Fitting a nanobody to a Pseudomonas tolaasii type III secretion protein

An acidic helical surface lying beside a loop with an exposed aromatic ring poses a mixed chemical problem. Carboxylates and backbone groups need polar partners to replace the water they lose, while the ring needs nonpolar cover. Such a site occurs on the target here, a type III secretion protein from Pseudomonas tolaasii. The structures and binding effects that follow may be plausible, but all are computed and none has been measured.

Target sequence: MNDALAWARWWAFPWLTAHADWGRFSPETLYRSHHVSASAMLGISPCLAPPLSTAVLRLTQVSEQALDRALTLVDYISHNTAASFLPEDEQLWCRRFSKALPPNTLPLYDDAALHLLRLWVEPATWQRLRLRFARQRVLDLEKNERFFHDTHIRLDTLWQAVVWRITTLPTNGTPTDSNSLDTDDVMPSKT

Starting nanobody sequence: EVQLVESGGGLVQPGGSLRLSCAASGRTSSIIRYGWFRQAPGKGRELVASIRADEPITYYPDSVEGRFTISRDNAKRMVYLQMNSLRAEDTAVYYCAALVKLEGGLEREYWGQGTQVTVSS

Structure prediction before any mutation:
């Protein structure tokens, strides 16, 4: 199993898979030109990797399309918006999930799903995970301090379920095993 | 205050291709996503493709994946839907839509008038 190795590699060198807006880095740049400068330039503080989070690791590995889909699902679940830009089966899944969470627990803000992602993970993890998104989008997000005070949403349950959905249900046929996915049990059992 | 006008619909035989166009005007700088939707008689409106306005990140439901391709040209304010391998069940009115970001994180959907696509032998 490569998850532990992939986690360690991502933690050490998150800029190698970063969104292009953060600049392009090569392994040779890291050894030869200014490894410390790369970390400082990206706002990354050195620290030991925390225990593997499979859900976070998957978010570092999925396509930009899947990542955007995950954020769209979280937006729909958390704000109860009528987002026609989701397929009907995903709208239904989101509505069933929303019934299991307290409604309207956060105010509606620009880029709310990305704020919820930042709130879900530890600060050191955020310093690295944010590189998956366009740089100006992250800078705009980080100017808004108002999201820190309201954390009663079950964020871990939310993100585990959404990541599970975007990584295990690529096509139709049988959406899920019906006896395991009605509410908080929409995730793999490793939580 | 976004206006959308579709064109390119028509009659086509099964297995054929058709390209829809959507011209956007007005305050298009506030658009965050474009989408193509369709509505068959007696059915609800469903999403068939979307694309982000700021990045070429797309989405397709399984029913059209591999057959339909959304694209855009921001300089010309145009959105396109290339439909290949058309089937009778693709018969519908097709709508161009834009998702617009408003203040305070609110979003508004703007819709075109629709263009008819009929797949019939």
């Amino acid at each position: 199993m490569n998850d532990a190795l992939a986690w360690a590699r991502w933690w050490a060198f998150p800029w190698l898979t970063a969104h292009a807006d953060w600049g392009r880095f090569s392994p040779e740049t890291l050894y030869r030109s200014h490894h410390v400068s790369a970390s400082a330039m990206l706002g990354i503080s050195p620290c030991l990797a925390p225990p593997l989070s499979t859900a976070v690791l998957r978010l570092t590995q999925v396509s930009e399309q899947a990542l955007d889909r995950a954020l769209t699902l979280v937006d729909y679940i958390s704000h109860n918006t009528a987002a026609s830009f989701l397929p009907e089966d995903e709208q239904l899944w989101c509505r069933r999930f929303s019934k299991a969470l307290p409604p309207n627990t956060l105010p509606l803000y620009d880029d709310a799903a990305l704020h919820l992602l930042r709130l879900w993970v530890e600060p050191a993890t955020w310093q690295r995970l944010r590189l998956r998104f366009a740089r100006q989008r992250v800078l705009d997000l980080e100017k808004n301090e108002r999201f820190f005070h309201d954390t009663h949403i079950r964020l871990d349950t939310l993100w585990q379920a959404v990541v599970w959905r975007i990584t295990t249900l690529p096509t139709n046929g049988t959406p899920t095993d019906s006896n395991s996915l009605d509410t908080d049990d929409v995730m793999p059992s490793k939580t | 205050e976004v206006q959308l006008v579709e064109s390119g619909g028509g009659l086509v035989q099964p297995g054929g291709s058709l390209r829809l166009s959507c011209a956007a005007s007005g305050r298009t700088s506030s658009i965050i996503r474009y989408g193509w939707f369709r509505q068959a008689p007696g059915k609800g409106r469903e999403l068939v493709a979307s694309i982000r306005a700021d990045e070429p990140i797309t989405y397709y439901p399984d029913s059209v994946e591999g057959r339909f391709t959304i694209s855009r040209d921001n300089a010309k304010r145009m959105v396109y839907l290339q439909m290949n391998s058309l089937r009778a069940e693709d018969t519908a009115v097709y709508y161009c839509a834009a998702l617009v970001k408003l203040e305070g994180g609110l979003e508004r959907e703007y819709w075109g008038q629709g263009t008819q696509v009929t797949v019939s032998s």

Residues are numbered sequentially along each chain, without an antibody numbering scheme. Substituted residues always belong to the nanobody, and the residues they contact belong to the target. Each mutant is compared with the parent, the best design so far.

The first mutant changes Ile57 to Leu and Thr58 to Gly in CDR2. Ile57 rests against the target's helical Glu64, Gln65 and Asp68, while Thr58 grazes Gln65. The mutant scores far below the parent and has no reliable docking position. Losing these β-branched side chains may loosen the loop, though their effects cannot be separated.

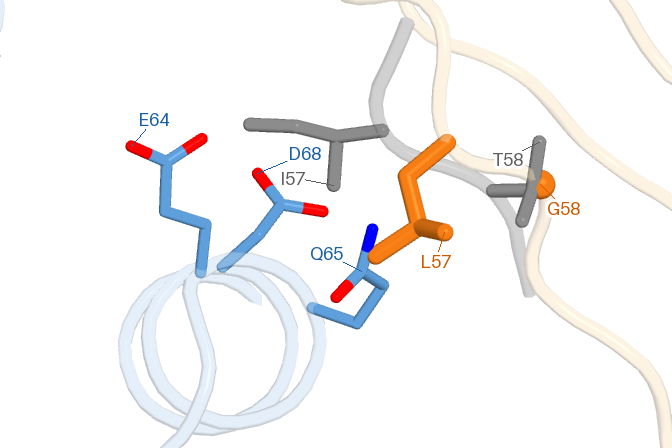
Ile57 to Leu and Thr58 to Gly, overlaid on the parent's pose near Glu64, Gln65 and Asp68, with old side chains gray, new ones orange and target residues blue. These views use one predicted model apiece and draw its polar contacts as dashes; some don't hold up in repeat predictions, and the text doesn't count them.

Ile32 to Tyr alters a CDR1 residue with no stable target contact. This is predicted to strengthen binding, and the mutant becomes the parent. Tyr32 only brushes Asp68, so the benefit is probably indirect. In CDR3, Gly104 and Glu107 gain hydrogen bonds to the target's Asp110 and Ala82 backbone, respectively, while Glu109 loses its bond to the Ser84 backbone.

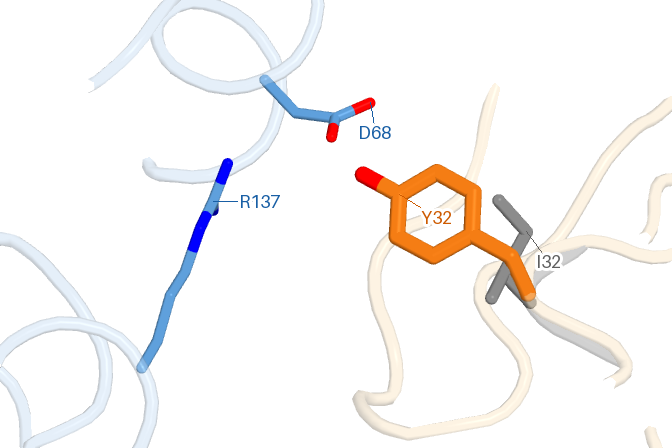
Ile32 to Tyr, with the target's Asp68 and Arg137.

Next come Tyr34 to Met in CDR1, with Glu107 to Lys and Glu109 to Asp in CDR3. Tyr34 skims Phe85, Glu107 touches Thr81 and hydrogen-bonds to the Ala82 backbone, and Glu109 hydrogen-bonds to Ser84. The mutant scores above the parent and replaces it. Lys107 forms a salt bridge with Asp75 and pairs its backbone with those of Asn80 and Ala82. Asp109 keeps the Ser84 bond and packs against Ala82 and Ser84, while Met34 still only skims Phe85. The charge reversal plausibly helps, outweighing the loss of the Gly104 bond and a Leu99 contact with Ala82, but it is not tested alone.

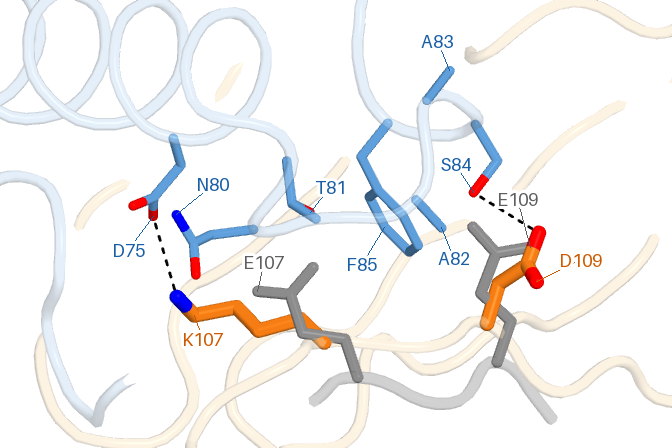
Glu107 to Lys and Glu109 to Asp, with the target's Asp75 and Asn80 through Phe85.

Tyr32 to Gln is paired with Tyr59 to Gln in CDR2. The first ring lies lightly against Asp68 and Arg137, the second against Pro87, Thr171 and Asn172. Predicted binding weakens sharply, and no dependable complex emerges. Such faint contacts hardly explain a loss of this size.

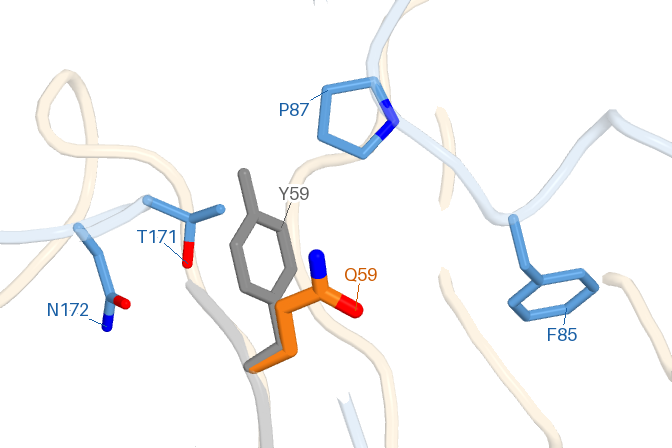
Tyr59 to Gln, overlaid on the parent's pose near Phe85, Pro87, Thr171 and Asn172.

Arg33 to Trp replaces a CDR1 residue that forms a salt bridge with Asp68, hydrogen-bonds to Thr72 and leans on Phe85. The result scores far below the parent, with its placement uncertain. Tryptophan offers nonpolar surface, but probably cannot replace arginine's combination of reach, charge and hydrogen bonding.

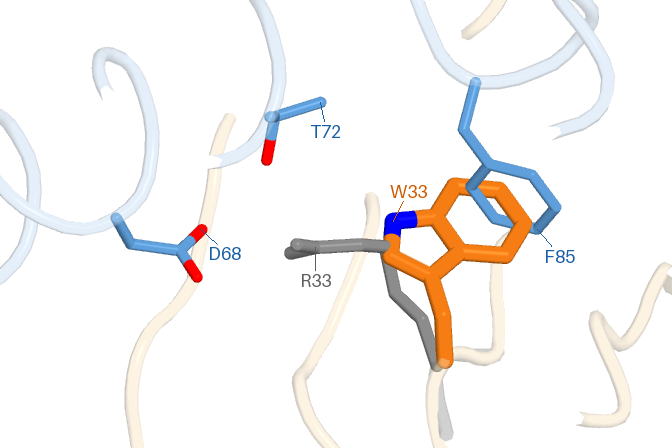
Arg33 to Trp, overlaid on the parent's pose near Asp68, Thr72 and Phe85.

Another mutant combines Arg33 to Asn, Arg52 to Leu and Gly105 to Leu. Arg52, in CDR2, shares Asp68 with Arg33 despite lying near the target's positive Arg137, and Gly105 grazes Asn80, Tyr109 and Asp110. The combination is predicted to weaken binding. The nanobody docks differently, with Asn33 against Leu48 and the Ala49 backbone, Leu105 against His152, and Leu52 without a lasting partner. Losing the salt bridges to Asp68 may release it from the original site.

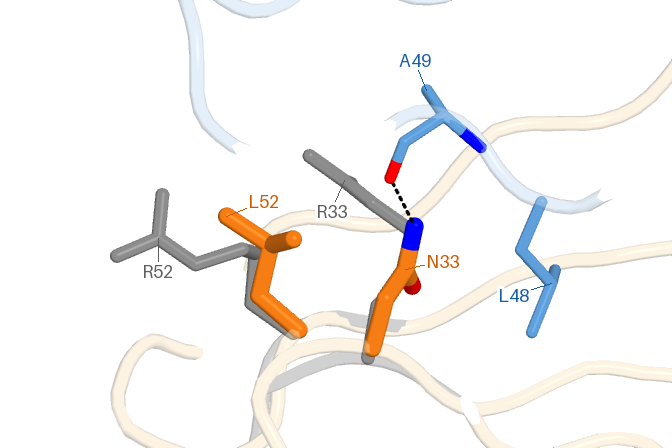
Arg33 to Asn and Arg52 to Leu, with the parent overlaid on the mutant's pose near the target's Leu48 and Ala49.

Arg33 to Leu, Ser50 to Asp and Arg52 to His alter the same arginines and a CDR2 serine that touches Phe85. This mutant scores far below the parent and finds no convincing position. Removing positive charge and adding a carboxylate near an acidic helix is a likely cause, though no single substitution can be blamed.

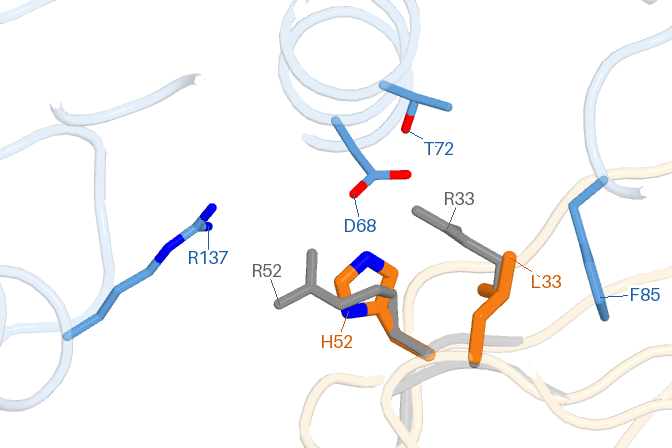
Arg33 to Leu and Arg52 to His, overlaid on the parent's pose near Asp68, Thr72, Phe85 and Arg137.

Gly35 to Ser and Gly104 to Asp add side chains where the nanobody only brushes Phe85 and the target's Leu108 and Tyr109, respectively. A large weakening of binding is predicted, with no trustworthy pose. Either site may need glycine's small size or backbone freedom.

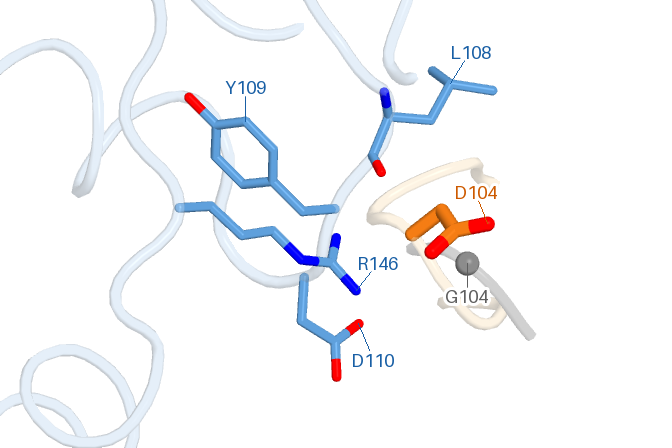
Gly104 to Asp, overlaid on the parent's pose near the target's Leu108, Tyr109, Asp110 and Arg146.

Asp109 to Tyr exchanges the residue that sits against Ala82 and hydrogen-bonds to Ser84. The mutant falls far below the parent and cannot be placed with confidence. Both Glu and Asp make the Ser84 bond, so a carboxylate seems to suit this spot better than a bulky ring.

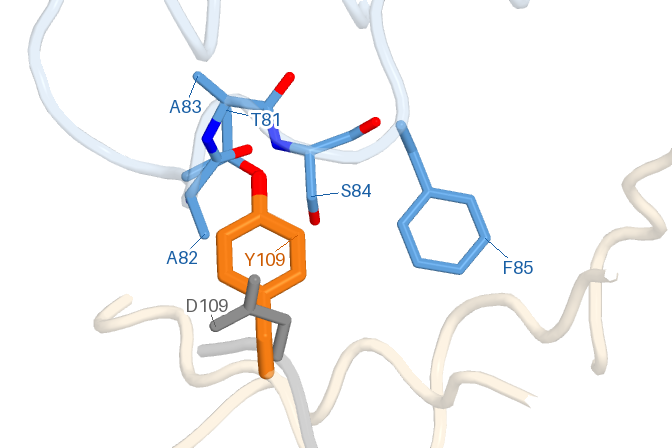
Asp109 to Tyr, overlaid on the parent's pose near Thr81 through Phe85.

Leu99 to Tyr changes a CDR3 residue that packs against Phe85. It is predicted to weaken binding greatly, leaving the docking unresolved. Aromatic rings can pair well, but a larger, more polar side chain probably fits this space poorly.

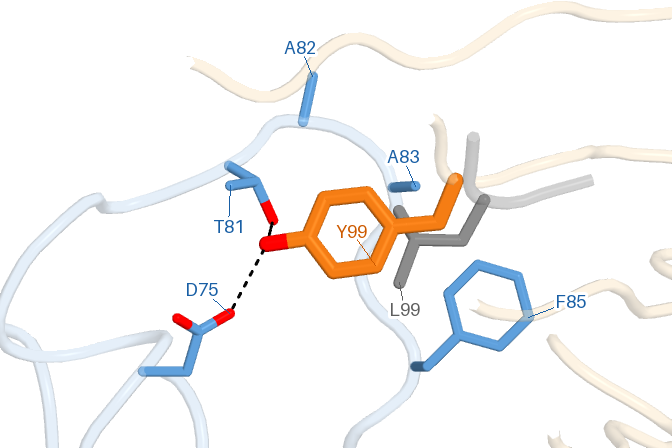
Leu99 to Tyr, with the target's Asp75, Thr81, Ala82, Ala83 and Phe85.

Ala97 to Gly and Glu103 to Pro both lie in CDR3, where Ala97 touches Phe85 and Glu103 has no consistent partner. Together they score above the parent and are carried forward. Gly97 makes only glancing contact with Phe85, and Pro103 stays free, so contacts do not explain the gain. Proline might stiffen the loop, or glycine might give Phe85 room.

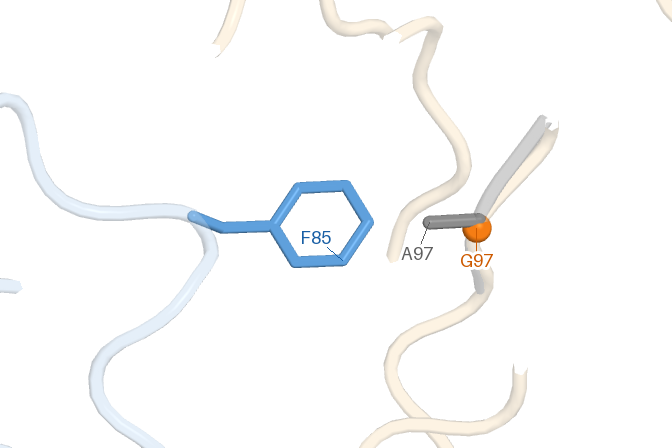
Ala97 to Gly, with the target's Phe85.

Pro56 to Tyr in CDR2 accompanies Leu99 to His and Asp109 to Ser. Pro56 grazes Gln65, Leu99 covers Phe85, and Asp109 meets Ala82 and Ser84. Computed binding is much weaker, and no clear pose remains. The changes at 99 and 109 may each disturb the hold on the target loop, but their shares are unknown.

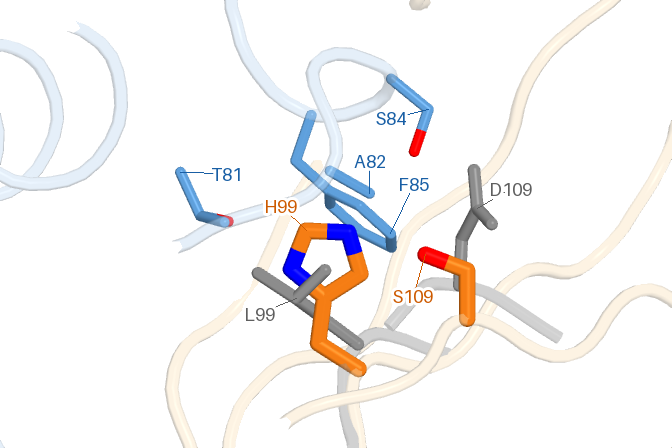
Leu99 to His and Asp109 to Ser, overlaid on the parent's pose near Thr81, Ala82, Ser84 and Phe85.

Tyr59 to Phe removes just the hydroxyl from a ring that now packs against Pro87. The mutant scores below the parent. Phe59 keeps no regular target contact, which suggests that the hydroxyl helps position the ring, although no hydrogen bond to the target accounts for this.

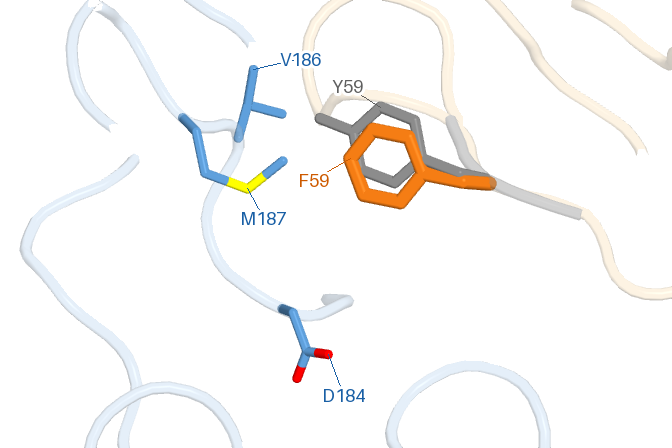
Tyr59 to Phe, with the parent overlaid on the mutant's pose near the target's Asp184, Val186 and Met187.

Arg52 to Asn, Ile57 to Ala and Tyr59 to Met change the CDR2 residues that meet Asp68, the helix around Gln65, and Pro87. The set is predicted to weaken binding severely, and its pose is unreliable. Giving up a salt bridge and packing surface together probably leaves CDR2 little grip.

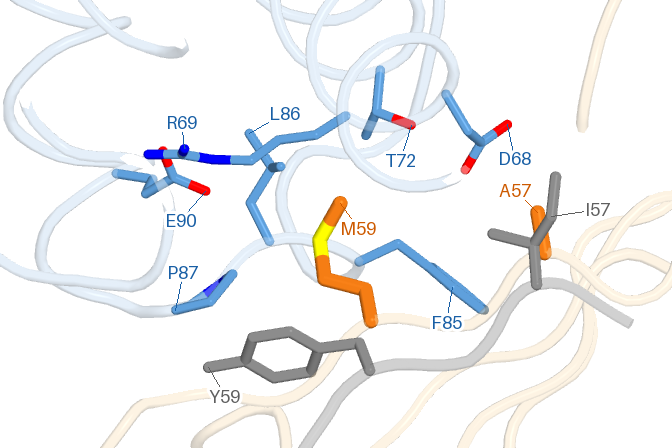
Ile57 to Ala and Tyr59 to Met, with target residues including Asp68, Phe85 and Pro87.

Lys107 to Ala shortens the residue that bridges to Asp75, touches Thr81 and pairs with the target backbone. It scores far below the parent. Ala107 merely brushes Thr81 and Ala82, and both the salt bridge and the backbone bonds disappear. The nanobody's Leu106 also leaves Asn80, and Asp109 stops packing against Ser84, suggesting that the lysine anchors this whole stretch of CDR3.

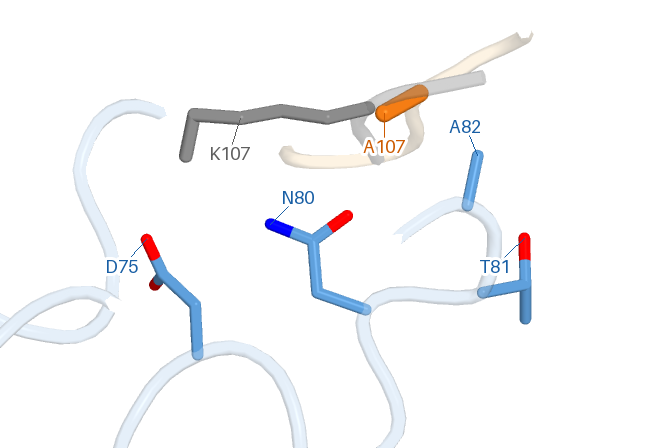
Lys107 to Ala, with the target's Asp75, Asn80, Thr81 and Ala82.

Tyr59 to Ile puts a branched aliphatic group in place of the ring against Pro87. Predicted binding drops steeply. Ile59 only skims Asp68, Phe85 and Pro87, while Arg33 loses its bond to Thr72 and Ser50 parts from Phe85. Hydrophobicity alone seems insufficient here, as with phenylalanine.

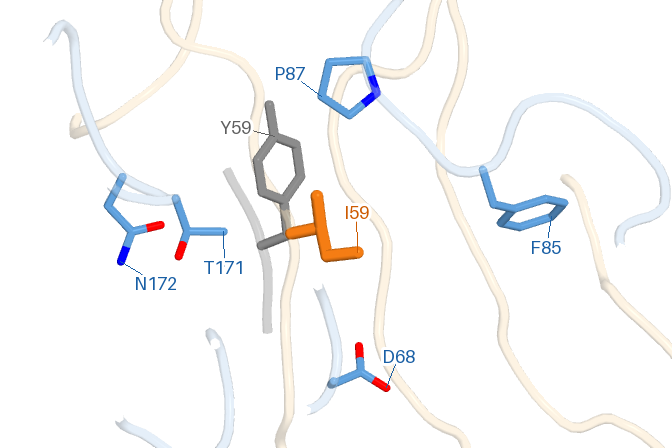
Tyr59 to Ile, with the target's Asp68, Phe85, Pro87, Thr171 and Asn172.

Gly35 to Leu and Lys107 to Arg enlarge a residue bordering Phe85 and the partner of Asp75. The pair scores far below the parent, without a credible docked structure. Arginine keeps the charge, so crowding at 35 is a reasonable suspect, but neither substitution is isolated.

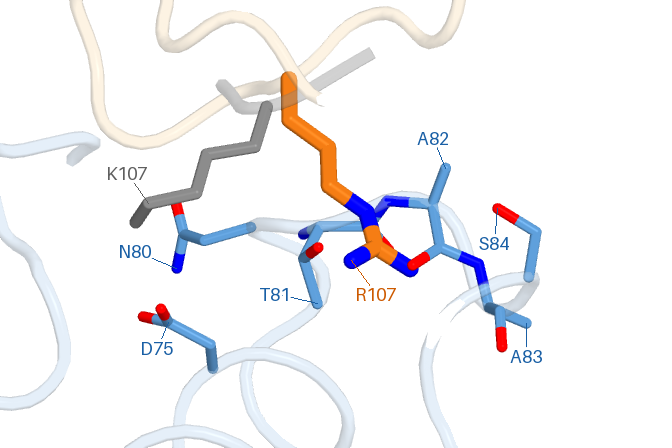
Lys107 to Arg, overlaid on the parent's pose near Asp75 and Asn80 through Ser84.

The best design carries Ile32 to Tyr, Tyr34 to Met, Ala97 to Gly, Glu103 to Pro, Glu107 to Lys and Glu109 to Asp. It scores far above the starting nanobody, and its interface is predicted with confidence.

Final nanobody sequence: EVQLVESGGGLVQPGGSLRLSCAASGRTSSIYRMGWFRQAPGKGRELVASIRADEPITYYPDSVEGRFTISRDNAKRMVYLQMNSLRAEDTAVYYCGALVKLPGGLKRDYWGQGTQVTVSS

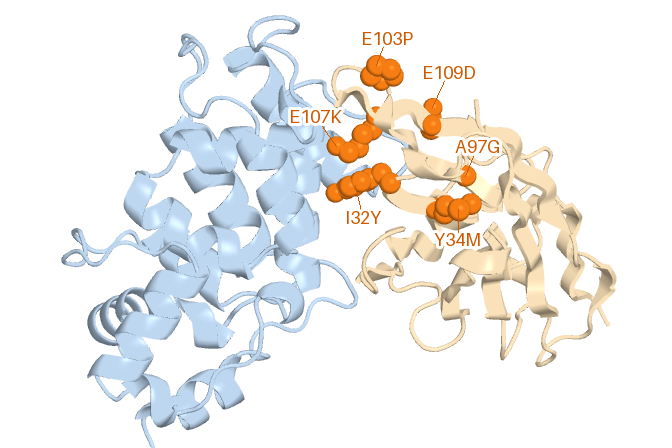
The final complex, with the target pale blue, the nanobody pale orange and substituted side chains as orange spheres.

For this target, the predictions favor positive side chains facing the helical aspartates: Arg33 and Arg52 at Asp68, and Lys107 at Asp75. They favor close cover for the target's Phe85 from Leu99, Ser50 and the framework residues Phe37 and Leu47. A carboxylate at nanobody position 109 suits Ser84, Tyr59 suits Pro87, and Ile57 supplies packing along the helix. They disfavor removing the positive charges, placing tyrosine at 99 or 109, and replacing Tyr59 even with phenylalanine. Adding a side chain at Gly35 also looks risky, although that evidence comes only from combined substitutions.